A glutamate at the end of a valine-rich strand marks this site on the CBS domain of the Caenorhabditis elegans metal transporter cnnm-1. An 89-residue minibinder pairs its first strand with that strand and lays its second helix over the neighbouring side chains.

Target: YHKHPVKFVMNDTPLPNLLEAFKKGEGHLAMVKRLINTDDKHDPSYVLVGVVTLEDIVEEILQAEINDE

Starting binder: SEIEAVIKRELERIVANAGESGGPPLLVFMEDENGRPVFESTPMRSREEVRRKFLEILESLREVAEGEEVSPFVRALIKALEEVIRKLQ

Backbone model:
Amino acid sequence: YHKHPVKFVMNDTPLPNLLEAFKKGEGHLAMVKRLINTDDKHDPSYVLVGVVTLEDIVEEILQAEINDE
Amino acid sequence: SEIEAVIKRELERIVANAGESGGPPLLVFMEDENGRPVFESTPMRSREEVRRKFLEILESLREVAEGEEVSPFVRALIKALEEVIRKLQ
Repeated sequence: YHKHPVKFVMNDTPLPNLLEAFKKGEGHLAMVKRLINTDDKHDPSYVLVGVVTLEDIVEEILQAEINDE
Repeated sequence: SEIEAVIKRELERIVANAGESGGPPLLVFMEDENGRPVFESTPMRSREEVRRKFLEILESLREVAEGEEVSPFVRALIKALEEVIRKLQ
């Protein structure tokens, strides 16, 4: 049984940059955080605002190449 | 509640589109810099693949939510996932 480490990205990360990281095998799921400076003049905080997944993009590309050849 | 209804509608749309040809599986559920919901998806191969992906997302969100502050959007996303997954059984 295994768990992949959960990746965190900021909500202003361009989606292409995230997809490139997934293509390199750096994960298939990332949690999206937003920086909040609501009530602390010194320390910002983070809040979870979403999730992005891109399952098996590398495996699907390799499988398609194998099947075509 | 209103955000939950919007999310549920989008999740149900993903289920309804299952079985169409598409590229690699991609799901995006988030708020942008302005706090507006963003939903992006590619067609899934089957309703079972959709259910499996929704379960994976739900489990990951629940685990992270134990250690992180969670926005109202994500709270609504968790509730909508729970509801939609239950219907897919």

All structures and changes in binding are computational predictions, and none is confirmed by measurement. Each design is made from the best so far, called the parent. Target residues are labelled as such, and all others belong to the binder.

R45 forms a salt bridge with target E60, and E63 grazes target K3. How would R45N+E63W fare against the starting binder?

Result: Predicted binding is on par, so the parent stays. N45 loses the bridge and W63 only brushes target V6, suggesting that this loop's ion pair is dispensable.

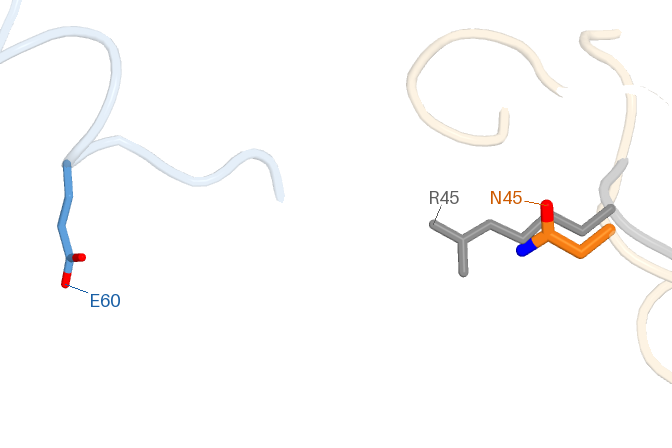
R45N beside target E60, with the old side chain gray, the new one orange and target residues blue. Dashes in these pictures mark polar contacts in a single prediction; a bond that most other predictions lack is treated as absent in the text.

On the second helix, E49 has no steady partner, while K53 lies against target T53 and bridges to target E55. Loop residue E69 touches target V47 and bonds to the backbone of target L48. Is E49Q+K53I+E69R tighter, looser or the same?

Result: Slightly tighter in prediction, and it becomes the parent. Q49 grazes target E60, R69 keeps the loop contacts, and I53 rests on target E55 while R52 takes over the bridge. Shedding negative charge may suit this acidic patch.

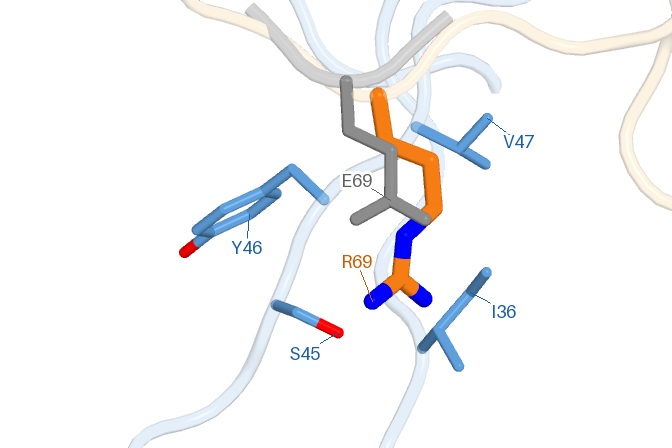
E69R near target S45, Y46 and V47.

E31 pairs backbones with target V49, whereas N17 and G67 make no lasting contact. Is N17Q+E31A+G67H likely to harm binding?

Result: No, it is predicted neutral, and the parent stands. A31 keeps the pairing. Backbone bonds to target R34 appear as contacts with target N11 and L15 go, perhaps an even trade.

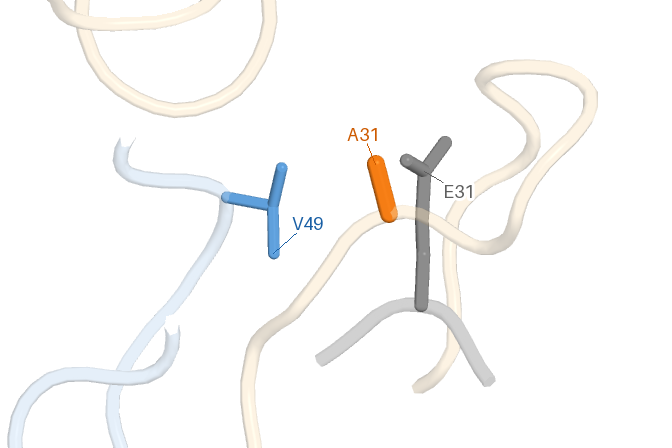
E31A beside target V49.

R45 still bridges to target E60, and K87 on the third helix is off the interface. Is R45K+K87E a better binder than the parent?

Result: No, they are modelled as equals, and neither mutation is kept. Lysine preserves the bridge and E87 finds no partner, so the chemistry changes little.

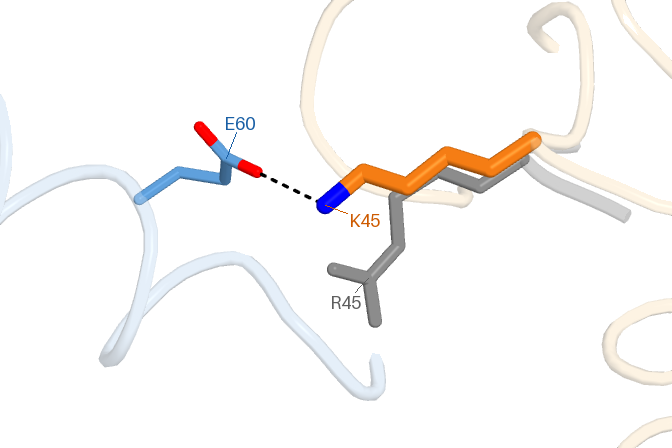
R45K beside target E60.

Strand residue L26 touches target L54. On the second helix, E56 hydrogen-bonds to target H28, and both it and S60 touch target L29. What does L26Y+E56H+S60L do to predicted affinity?

Result: It holds steady, leaving the parent in place. Y26 adds target L19, L60 adds target M31, and H56 moves to target I61. Losing the bond to target H28 and the R52 bridge may cancel the extra packing.

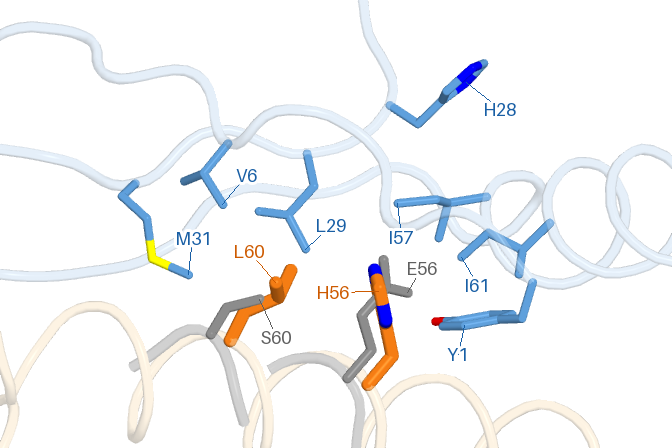
E56H+S60L among target H28, L29, M31 and I61.

P25 and E31 pair backbones with target E55 and V49, while I3 lies off the interface. If the parent acquires I3P+P25V+E31A, which way does binding move?

Result: It is expected to stay flat, and the design is set aside. Both pairings survive, as backbone bonds often do when side chains change. F29 gains target V51, but contacts with target N11 and L15 disappear.

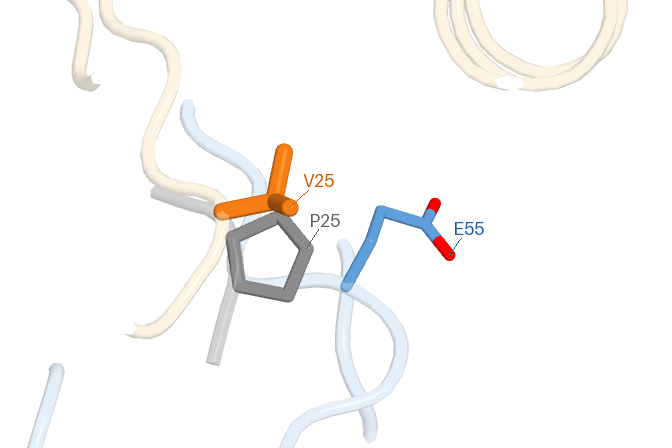
P25V beside target E55.

Loop residue M44 has no steady contact. With the same two strand positions changed, how would P25V+E31A+M44P fare?

Result: Slightly better in prediction, making it the parent. The backbone of A31 bonds to target R34, F29 meets target V51, and V64 reaches target V6. P44 makes no contact but might stiffen its loop. The previous design also carries I3P, so the comparison does not isolate M44P.

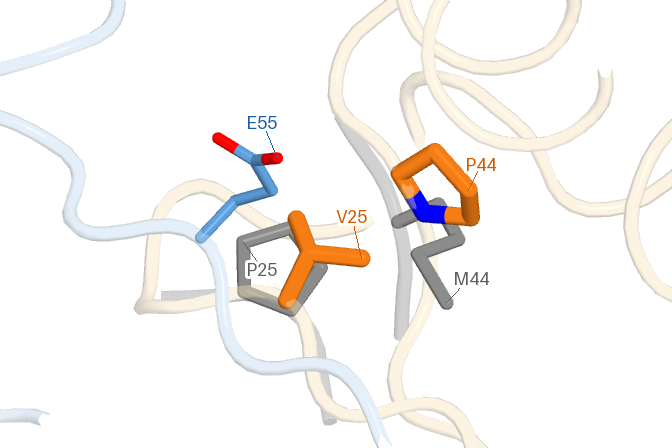
P25V+M44P with target E55.

E2 and I3 begin the first helix, clear of the target. Is E2A+I3P tighter, looser or the same?

Result: Computed binding is slightly tighter, and both mutations carry forward. Neither new residue meets the target, so contacts do not explain the gain.

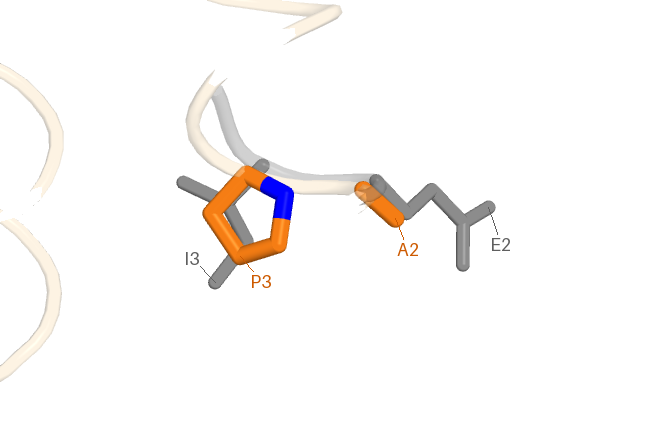
E2A+I3P, with no target residue close enough to draw.

E20, S21 and G22 sit in a loop without steady target contact. Is E20K+S21G+G22S likely to harm binding?

Result: No, a slight benefit is predicted, and this becomes the parent. The new residues also stay off the target. Moving the glycine might ease the turn, or the charge reversal might help from a distance.

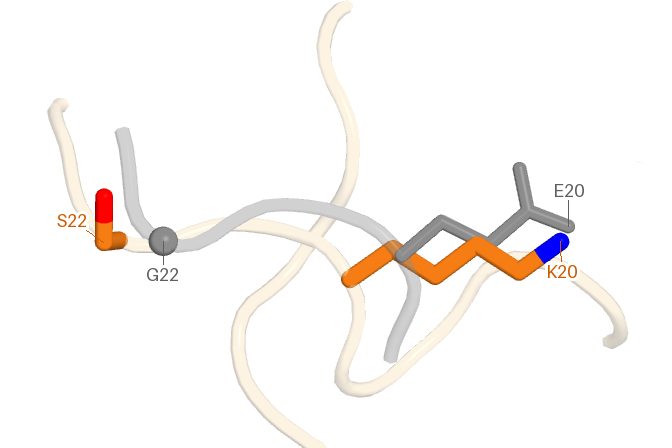
E20K+G22S, with no target residue in drawing range.

V25 and A31 pair with the target strand, A31 also bonds to target R34, and R75 has no partner. Is V25P+A31E+R75E the better binder?

Result: No, it is predicted poorer and is dropped. Pairing persists, but the backbone bonds to target R34 go, as does packing by F29 and I53. Those losses or the added negative charge could be responsible.

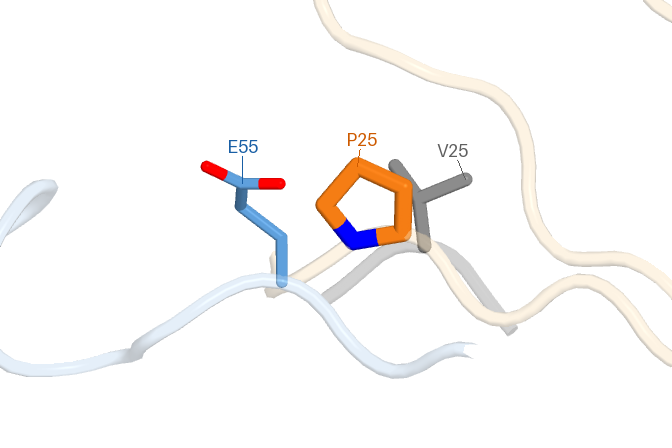
V25P beside target E55.

V25 pairs with target E55, while S71 and V74 hold target L48 and V49. How does predicted affinity respond to V25F+S71M+V74L?

Result: It holds level, and the parent remains. F25 keeps the pairing, M71 adds target V47, and L74 adds target G50. Losing serine's side-chain hydrogen bond to target L48 may offset the larger nonpolar surface.

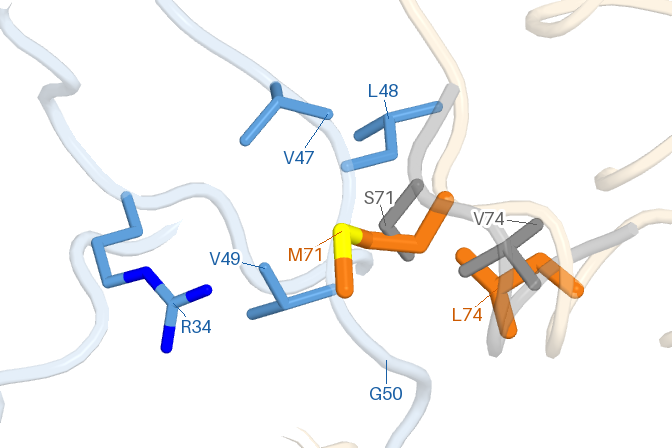
S71M+V74L along target V47, L48, V49 and G50.

Helix residues V6 and E66 lack steady target contacts. Where would V6A+E66P move binding?

Result: Nowhere, by prediction, so the parent is retained. Neither replacement reaches the target, and the contact shifts elsewhere appear unimportant.

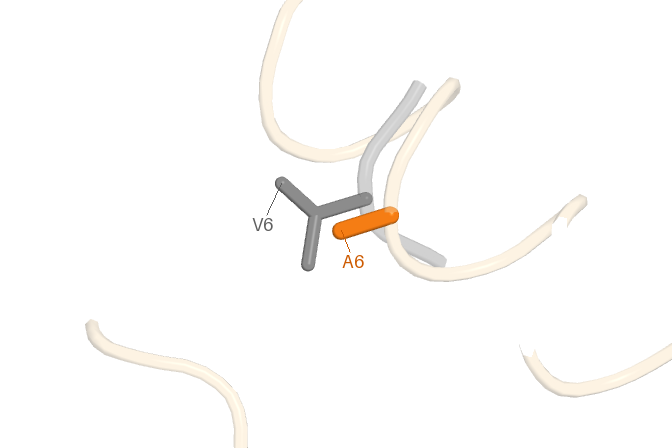
V6A, with no target residue near enough to show.

P24 rests on target D56, I53 rests on target E55, and V70 skims target V47 and L48. How would P24D+I53L+V70F compare?

Result: It is predicted on par and is not adopted. D24 bonds to the backbone of target I57 but brings like charge near target D56. F70 settles on target L48, while L53 nearly loses target E55. Gains and costs plausibly balance.

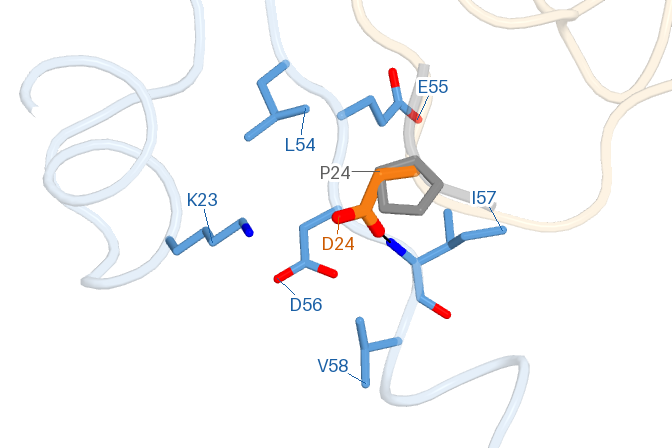
P24D near target E55, D56 and I57.

V25 pairs with target E55, R52 bridges to that same glutamate, and E33 grazes target R34. Is V25Y+E33W+R52L tighter, looser or the same?

Result: Looser in the model, so the parent stays. Y25 lies on target L54, W33 meets target N11, D12 and V32, and L52 loses the bridge. The strand slips register, with L26 and V28 now pairing to target E55 and T53. The slip and lost bridge probably outweigh the aromatic packing.

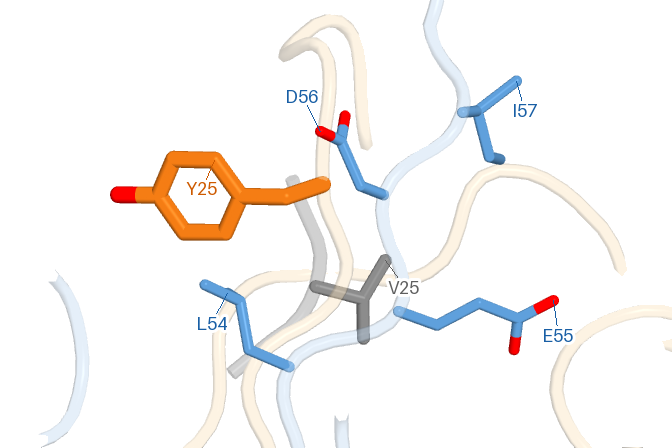
V25Y near target L54 and E55, with the old binder laid onto the new pose.

K8 and E12 on the first helix and E48 on the second have no steady target partners. Is K8L+E12R+E48R likely to harm binding?

Result: Yes, it is predicted far worse and is discarded. The binder cannot be placed reliably, so contacts offer no explanation. These charges may support its own fold.

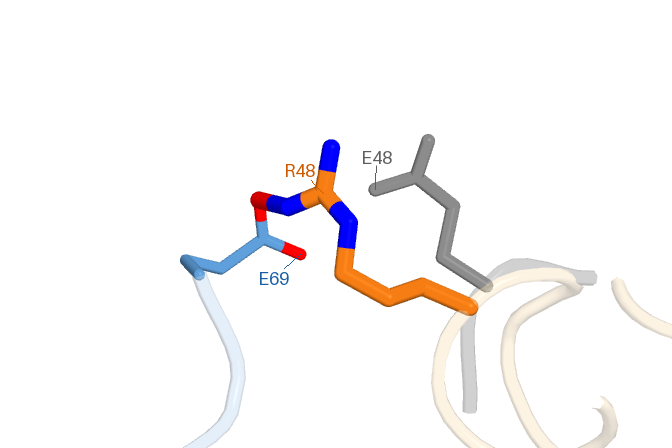
E48R near target E69, with the old binder overlaid on the new pose.

P24 touches target D56, V25 pairs with target E55, and mid-strand M30 lies against target V32. Does P24S+V25P+M30R improve on the parent?

Result: No, modelled binding is poorer, and the parent stands. S24 and R30 hydrogen-bond to target D56 and N11 respectively, but position 30 leaves target V32. Polar bonds, which compete with water, may be poor substitutes for that nonpolar contact.

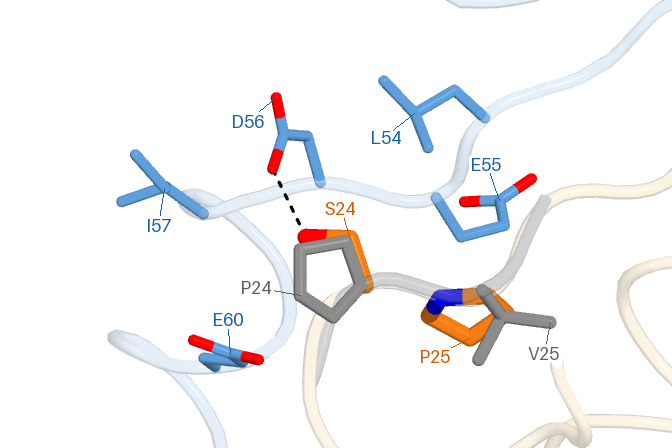
P24S+V25P near target L54, E55 and D56.

A31 bonds to target R34, I53 touches target E55, and R69 now hydrogen-bonds to target S45. What happens to predicted affinity with A31E+I53K+R69E?

Result: It falls, and these reversions are rejected. K53 regains its bridge to target E55, but the bonds to target R34 and S45 vanish. The bridge seemingly cannot make up for those losses and the restored glutamates.

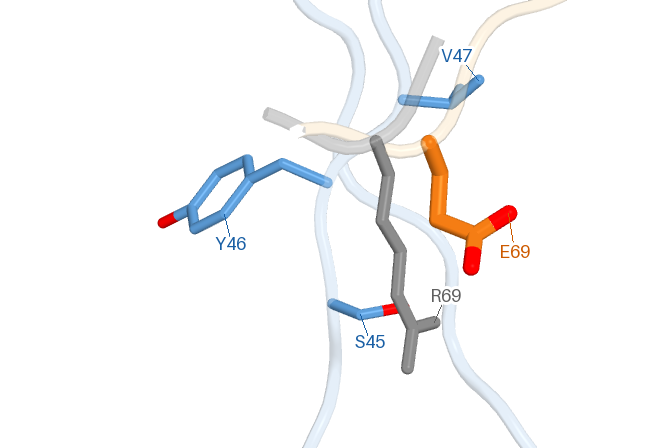
R69E beside target S45, Y46 and V47.

P24 lies on target D56, while V25 and A31 pair with target E55 and V49. Which way would P24S+V25P+A31E move binding?

Result: Sharply downward in prediction, so the parent stays. S24 gains hydrogen bonds and E31 bridges to target R34, but P25 loses its pairing, and E56 and S60 leave target L29. The new polar contacts may come at the cost of seating the strand and helix.

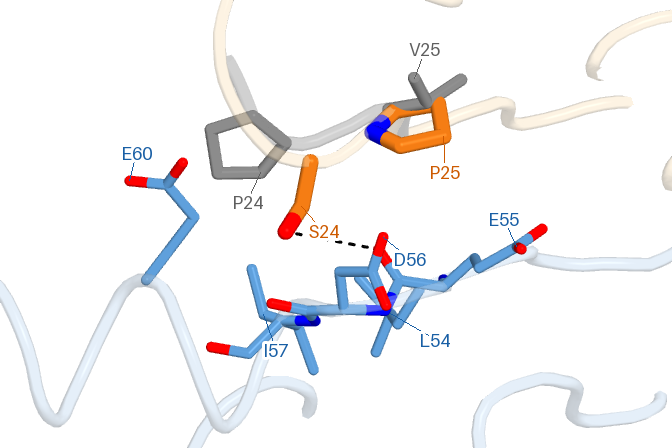
P24S+V25P among target E55, D56, I57 and E60.

The best design is therefore the parent completed by E20K+S21G+G22S, which also carries E49Q+K53I+E69R, P25V+E31A+M44P and E2A+I3P. These slight steps add up to far better predicted binding than at the start, with moderate confidence in the interface.

Final binder: SAPEAVIKRELERIVANAGKGSGPVLLVFMADENGRPVFESTPPRSREQVRRIFLEILESLREVAEGERVSPFVRALIKALEEVIRKLQ

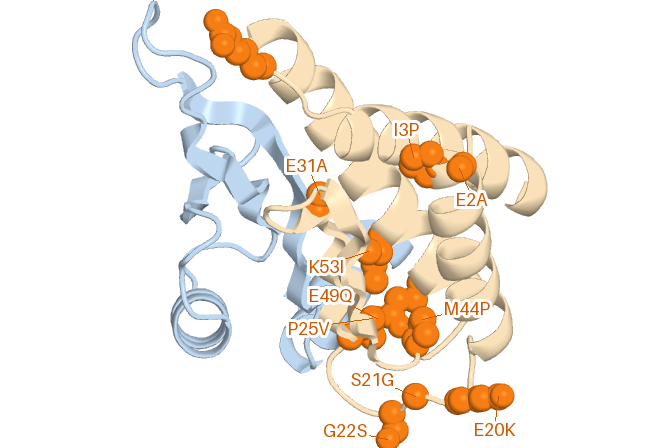
The final complex, target pale blue and binder pale orange, with side chains that differ from the start as orange spheres.

The predictions favor a strand held in register, with binder positions 25, 27, 29 and 31 pairing to target E55, T53, V51 and V49. They favor nonpolar V28, F29 and M30 along that strand, and I57, L61, V64 and V74 over the patch around target F8, M31, L48 and V51. The backbones of R69 and S71 secure target L48.

Although no mutation is tested alone, the preferred combination has valine at 25, alanine at 31, arginine and isoleucine at 52 and 53 beside target E55, and arginine at 69. Extra bulk at 26, 60, 70, 71 or 74 brings no evident gain. The predictions disfavor combinations that restore proline at 25 or glutamate at 31, put arginine at 30, or shift the strand's register, and they caution against treating helix charges outside the interface as free to change.